The target is a bacterial DUF3800 domain-containing protein, and the sequence used here may be just one domain of it. Its binding site spans a helical face, a neighboring strand and the surrounding loops.

Target sequence: MFLTYIGESGVTGDTVTDPAQPHQVYTGLFVHESQSISINGEFNALCRRHFGAPLGQEDAPAVMRPADVFQGLGYFSSWPRLKRNELIQDCLGIMVRRETPVVTSYINKQQFVDAKATGNNDYLAPWETPTGPLVNKFFFAVTMFLDELNMSSMSEDQIMSGAMPVTNHSLIVAQNGASMKPRFMGEFLRSDEGIDATGLIDDICFVDQENSVGSQLSNLVAYLVRRWLQNPERPHPYFDGLRDNKVIQVIYPVTV

The starting design is a 64-residue minibinder: MAEFDFSGLSEEDKEIIKAFLKLPPMDRIEAGDEYFQILYAGFEVLKKNPEKYREFVEFKKKNR

Backbone model:
């Protein structure tokens, strides 16, 4: 079983569109249950090296906010860029060494607003914000990613018997106070794309970000994807590293 | 050259599988709505036709 830790970037509160953040991004970091303890141990070890303690203990920060680490803000305002880069590289190194897949989707917020304004898109009619269609398509991408894994792991005997066992399941792990809502799962499972979903567990586990290594790593990936989308022609060595090493395996541009 | 045996498929299912077999791996592209709809439709045809799923596995082995 996988725990699929949701990360997000580009959520701008009451303002649906923001020129400084044109995209809303979802990431799902897949952590197999057999790796969960060791990934948490590696993350705590890197926090001891960089902060002297695990997150939320002693003088360590409660969370690693991706924007603060990358831009040298808040807790990291006294950190030289080289020191912040070493921290980032250590975090990405966990995902590369553990081969944790990431499925990501994104939506252009202005394109959503423009499509809603035309009034002739029945798919968009029930959605007030870009989050709805983004999450719906994200679940579809997760489902298709799991189906490919399950189909690739079947023996010839299983195929010929017509038995289609679901060997890879995913529990969605979302962050309290973020944009994910329990109703989005029900809405997906009633949709044409979701009605036959078999690998996606039909419930969502909600966690506090400060207690979730997977959620913090997933947020880091979501930030990298959003920055890449903003300026795709510029060099993005961290994003490219995750993609070249098969961590980022799905990028789903949601169209409206 | 890999060959796929389309015999026994309806004309609609044959066109679905032709598109499905041309899909690049997910990790090499931005996989949008069209990609996932082709993938979904292809899996539905294979689920109904276990012998064609065996052909698909052999096709993937020869072309990876």
């Amino acid at each position: 079983m996988f725990l699929t830790y949701i990360g997000e970037s580009g959520v701008t509160g009451d303002t649906v569109t923001d020129p400084a953040q044109p995209h809303q991004v979802y990431t799902g970091l897949f952590v197999h249950e057999s790796q969960s303890i060791s990934i948490n141990g590696e993350f705590n070890a890197l926090c001891r090296r960089h902060f002297g303690a695990p997150l939320g203990q002693e003088d360590a920060p409660a969370v690693m906010r991706p924007a603060d680490v990358f831009q040298g803000l808040g807790y990291f305002s006294s950190w030289p860029r080289l020191k912040r880069n070493e921290l980032i590289q250590d975090c990405l190194g966990i995902m590369v060494r553990r081969e944790t897949p990431v499925v990501t989707s994104y939506i252009n917020k202005q394109q959503f607003v423009d499509a809603k304004a035309t009034g002739n898109n029945d798919y968009l009619a029930p959605w007030e914000t870009p989050t709805g269609p983004l999450v719906n398509k994200f679940f579809f991408a997760v489902t298709m990613f799991l189906d490919e894994l399950n189909m690739s792991s079947m023996s010839e005997d299983q195929i010929m018997s017509g038995a289609m066992p679901v060997t890879n399941h995913s529990l969605i792990v979302a962050q309290n106070g973020a944009s994910m809502k329990p109703r989005f799962m029900g809405e997906f499972l009633r949709s044409d794309e979701g009605i036959d979903a078999t690998g996606l567990i039909d419930d969502i586990c909600f966690v506090d970000q400060e207690n979730s290594v997977g959620s913090q790593l997933s947020n880091l990936v979501a930030y990298l994807v959003r920055r890449w989308l903003q300026n795709p022609e510029r060099p993005h060595p961290y994003f490219d590293g995750l993609r070249d090493n098969k961590v980022i395996q799905v990028i789903y541009p949601v169209t409206v | 050259m890999a060959e796929f045996d389309f015999s026994g498929l309806s004309e609609e299912d044959k066109e679905i599988i032709k598109a499905f077999l041309k899909l690049p791996p997910m990790d090499r592209i931005e996989a949008g709505d069209e990609y996932f709809q082709i993938l979904y439709a292809g899996f539905e045809v294979l689920k109904k036709n276990p012998e064609k799923y065996r052909e698909f596995v052999e096709f993937k082995k020869k072309n990876r």

At the start, the binder's loop from M26 to A31 runs along target residues Q249 to P253. Binder helix 2 lies across the target helix bearing F140, M144 and E148, and helix 3 reaches the target's M151 and I159. All structures and changes in binding described here come from computation, not measurement. Each candidate is compared with its parent, the best design up to that point.

E30I/F43Y in the binder, when compared with the starting design, produces much tighter predicted binding. In the loop, I30 gives up the glutamate's hydrogen bond to target Y106 but keeps I251 and P253 and adds W228, a setting that suits a nonpolar side chain. On helix 2, Y43 still lies against target D147 and E148, loses its contact with M151 and gains a hydrogen bond to E148. Binder Y40 and V57 also pick up target E193 and M151, respectively. The shares of the two mutations cannot be separated, and both are carried forward.

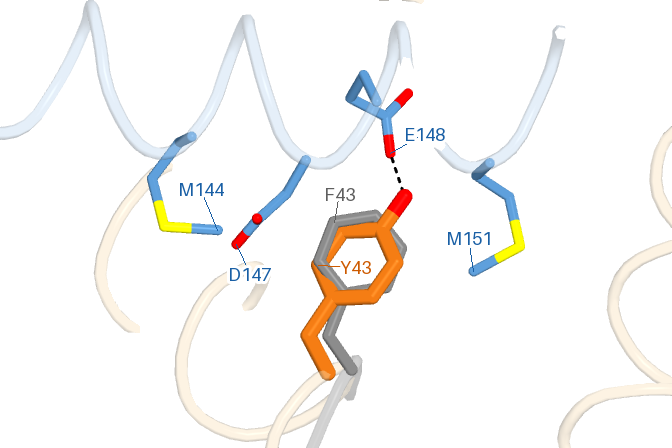
F43Y is shown with the old side chain in gray, the new one in orange, and target M144, D147, E148 and M151 in blue. Dashes in these pictures mark polar contacts in a single prediction; only those that persist from model to model count as bonds in the text.

If I had to sum up the prediction for A31M, it would be much worse. In the parent, this loop alanine makes a backbone-to-backbone hydrogen bond with target I251. The mutant has no reliable modelled pose, and a backbone contact does not by itself explain why changing the side chain costs so much. A31 stays.

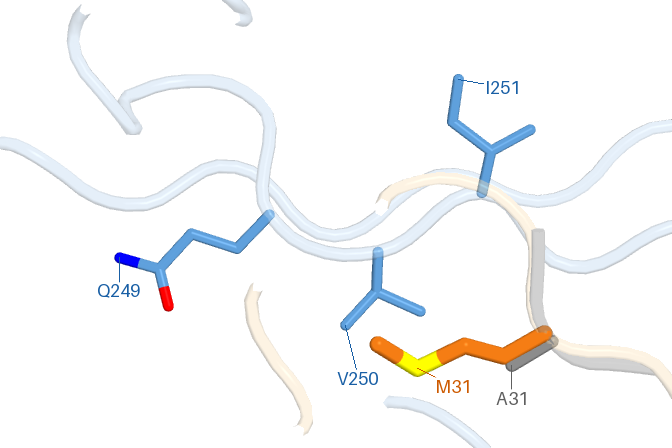
Binder mutation A31M is shown beside target Q249, V250 and I251.

The Y43L/Y53A candidate is predicted to bind the target far less tightly than the parent. Leucine cannot make Y43's hydrogen bond to target E148, and alanine removes the helix 3 ring that rests on target M151, M164 and P165. Either loss could be responsible, but the new contacts cannot be modelled with confidence. Both tyrosines are kept.

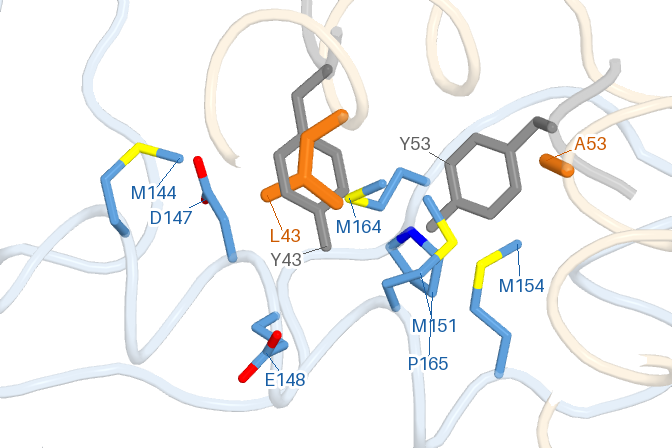
Y43L/Y53A is shown with target residues including D147, E148, M151, M164 and P165.

Candidate F56I behaves in the model as a severely compromised binder. The parent's F56, on helix 3, sits against target M151, and aromatic rings generally pair well with methionine. No dependable pose emerges for the mutant, but the result suggests that being hydrophobic is not enough here. The parent stands.

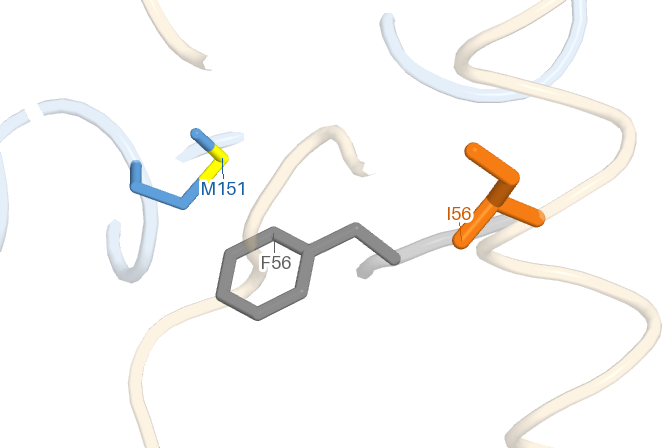
F56I is laid onto the parent's pose next to target M151.

Candidate D33E, modelled against the target, shows a large loss in affinity. At the start of helix 2, D33 forms a salt bridge with target K137 and hydrogen bonds with Y252 and T255. Glutamate keeps the salt bridge and still touches Y252, but loses both hydrogen bonds. Binder M26 also loses target F145, and F36 loses F140 and A141, while Y40 gains contacts with D147 and M151. The extra methylene probably misplaces the carboxylate and shifts the nearby packing, so aspartate is retained.

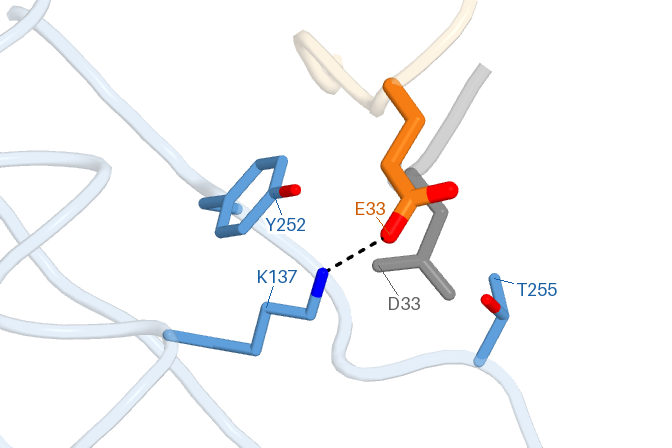
D33E is shown with target K137, Y252 and T255.

K47N/F56Y, set against the parent, produces much looser computed binding. Neutral asparagine cannot replace the salt bridge from K47, on helix 2, to target D147, and tyrosine adds a polar hydroxyl to the ring that meets target M151. Without a trustworthy pose or either mutation tested alone, the cause remains open. Neither is adopted.

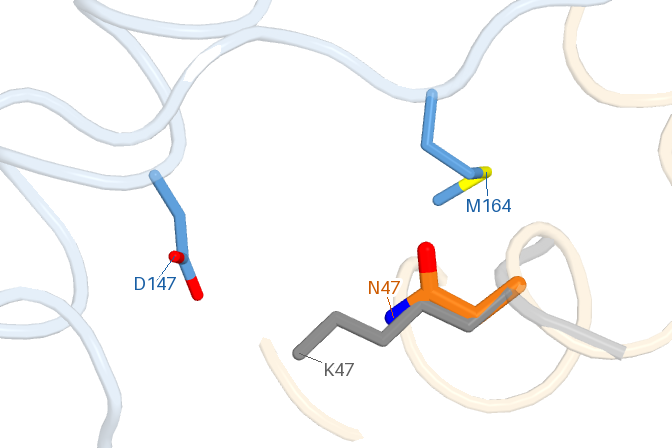
K47N is overlaid on the parent's pose near target D147 and M164.

In brief, the forecast for F56S is far worse. A small polar serine replaces the ring that covers target M151. Where this candidate would sit is uncertain, but together with the isoleucine result it suggests that the size and flat shape of phenylalanine matter, whether for the interface or for the binder's own fold. F56 remains.

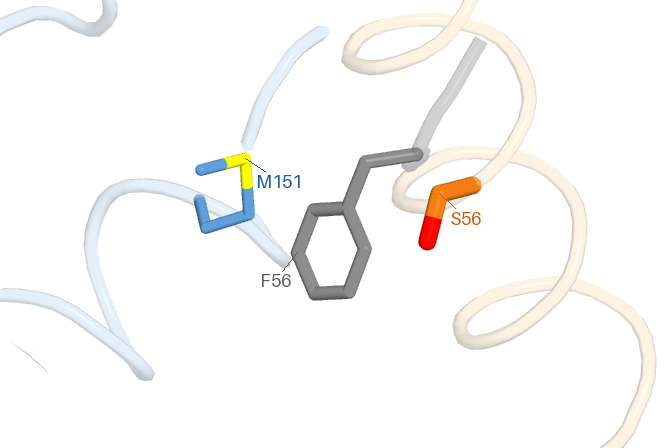
F56S is placed on the parent's pose beside target M151.

The I30L candidate is expected to hold the target much less tightly than the parent does. I30 nestles among target W228, I251 and P253, whereas the leucine version cannot be placed with confidence. The two side chains are the same size but branch differently, so shape or the local loop conformation probably matters. Isoleucine is kept.

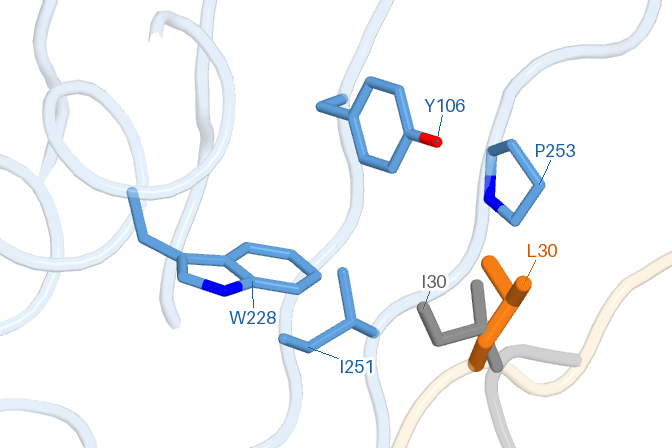
I30L is shown among target Y106, W228, I251 and P253.

Candidate G32V/Y53A comes out of the prediction as a badly weakened binder. Loop residue G32 only grazes target Y252 and P253, and valine could crowd them or restrict the backbone. Y53A again strips away the ring that meets target M151, M164 and P165. There is no credible pose to distinguish these explanations, and the parent is unchanged.

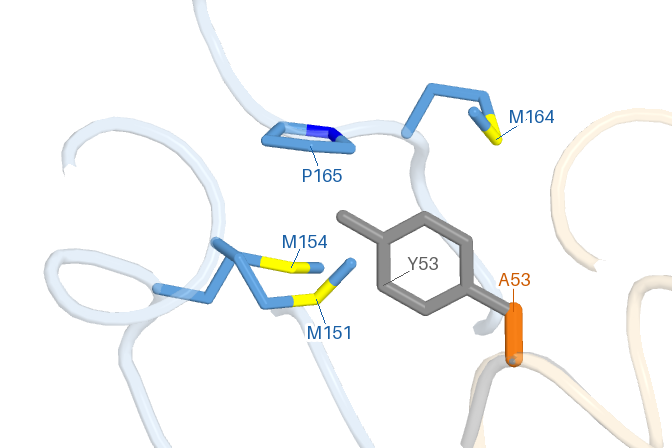
Y53A is laid onto the parent's pose with target M151, M154, M164 and P165.

For candidate A31V, the computed result is a steep drop in affinity. Valine puts a branched side chain right beside the backbone hydrogen bond to target I251. That might disturb the pairing of loop and strand, but the modelled complex is too uncertain to show it. Alanine again stays.

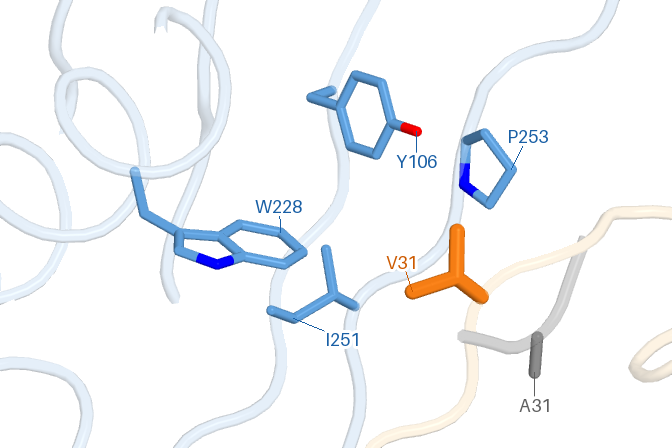
A31V is shown with target Y106, W228, I251 and P253.

F36V/Y53V, compared with the parent, gives far looser predicted binding. F36, on helix 2, fills a hydrophobic patch made by target F140, A141, M144, V250 and Y252, while Y53 covers M151, M164 and P165. Valine is probably too short to stand in for these rings, though the candidate has no reliable pose and the two effects are confounded. Both mutations are dropped.

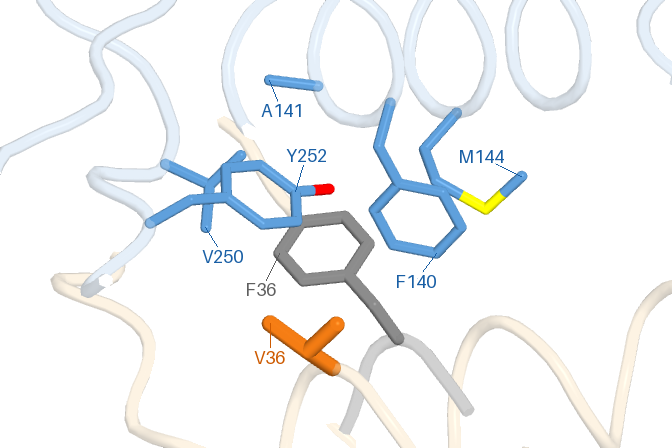
F36V is shown with target F140, A141, M144, V250 and Y252.

Put briefly, the prediction for Y53E/R54I is much worse. On helix 3, glutamate brings a charge to the spot where Y53 meets the nonpolar target residues M151, M164 and P165, and isoleucine shortens the side chain with which R54 reaches target I159. Either change could loosen this end of the interface, but the model does not settle on a pose. The parent keeps Y53 and R54.

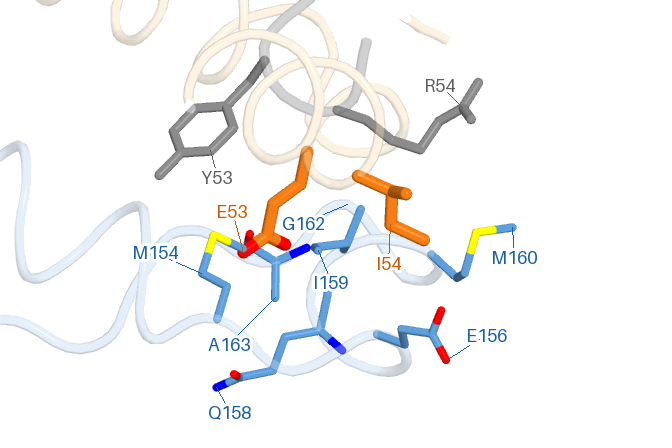
Y53E/R54I is laid onto the parent's pose near target residues including M154, I159, M160 and G162.

The A31Y/Q37Y candidate is predicted to bind less tightly than the parent. Y31 keeps the backbone hydrogen bond to target I251. On helix 2, Y37 keeps the glutamine's hydrogen bond to target E193, adds one to K137 and leans on F140 and E193. Elsewhere, binder D33 loses its bond to target T255 and Y53 loses M164, which may outweigh those gains. Since tyrosine is accommodated at position 31 here, bulk alone does not explain the methionine and valine results. Neither mutation goes forward.

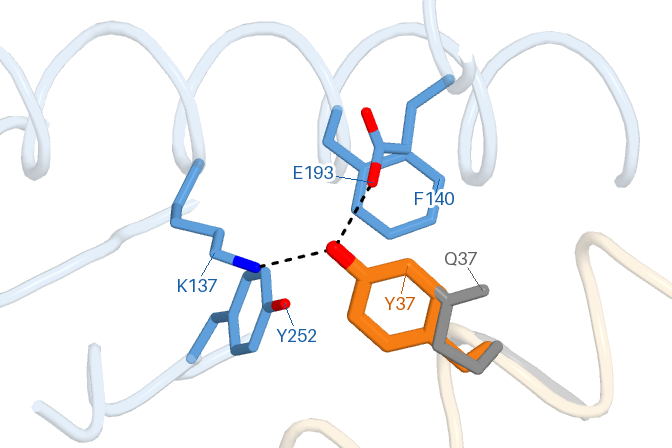
Q37Y is shown with target K137, F140, E193 and Y252.

Candidate M26Q/F36L behaves in the model as a heavily impaired binder. The parent's loop residue M26 lies on target M144, F145, E148 and V250, next to the patch that binder F36 occupies. Glutamine would put a polar amide on this mostly hydrophobic surface, and leucine would cover less of it than phenylalanine. The mutant's placement is too doubtful to tell which matters more, and both mutations are set aside.

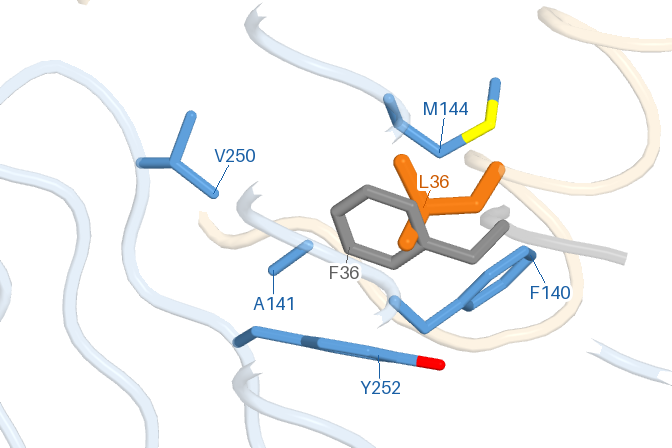
F36L is shown with target F140, A141, M144, V250 and Y252.

Candidate E58L, modelled against the target, shows a large gain in affinity. On helix 3, the glutamate only brushes target M160, whereas leucine settles against I159. Trading a charge for a nonpolar side chain probably suits these hydrophobic neighbors and extends the packing at the edge of the site. The mutation is carried forward.

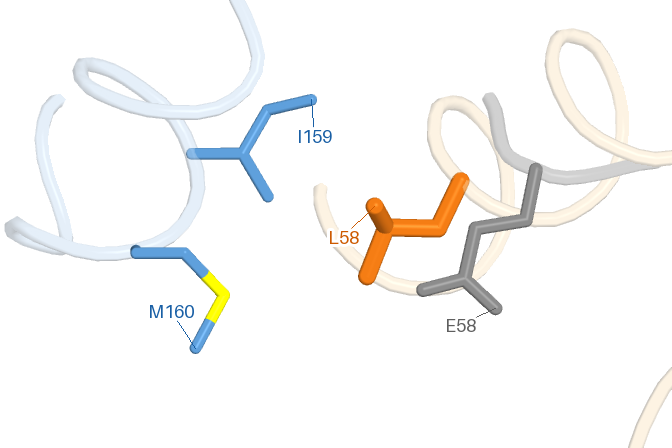
E58L is shown beside target I159 and M160.

The best design overall is E30I/F43Y/E58L, which has a confidently modelled interface and is predicted to bind far more tightly than the starting design.

Final sequence: MAEFDFSGLSEEDKEIIKAFLKLPPMDRIIAGDEYFQILYAGYEVLKKNPEKYREFVLFKKKNR

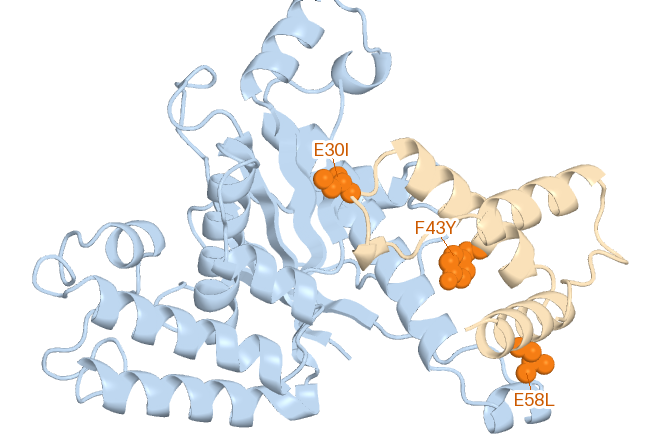
The final complex is shown with the target in pale blue, the binder in pale orange, and the side chains of I30, Y43 and L58 as orange spheres.

The predictions favor a binder that covers three largely hydrophobic areas of this target. Along the strand, they favor isoleucine at binder position 30, against target W228, I251 and P253, followed by an alanine whose backbone pairs with I251. In the center, binder M26, F36, L39 and Y40 supply large nonpolar or aromatic side chains for the surface around target F140, M144 and V250. On helix 3, the rings of Y53 and F56 meet target M151, while V57 and L58 reach I159.

Around that packing, the favored polar contacts are a short acidic side chain at binder position 33 for target K137 and Y252, and a tyrosine at 43 for target E148. The best design also keeps salt bridges from binder D27 and K47 to target K246 and D147, though these and Y43 are not tested alone. The predictions argue against replacing A31 or F56, leaving glutamate at 58, and combinations that remove the rings at 36, 43 or 53. Even conservative swaps need caution, since I30L and D33E each carry a large predicted cost.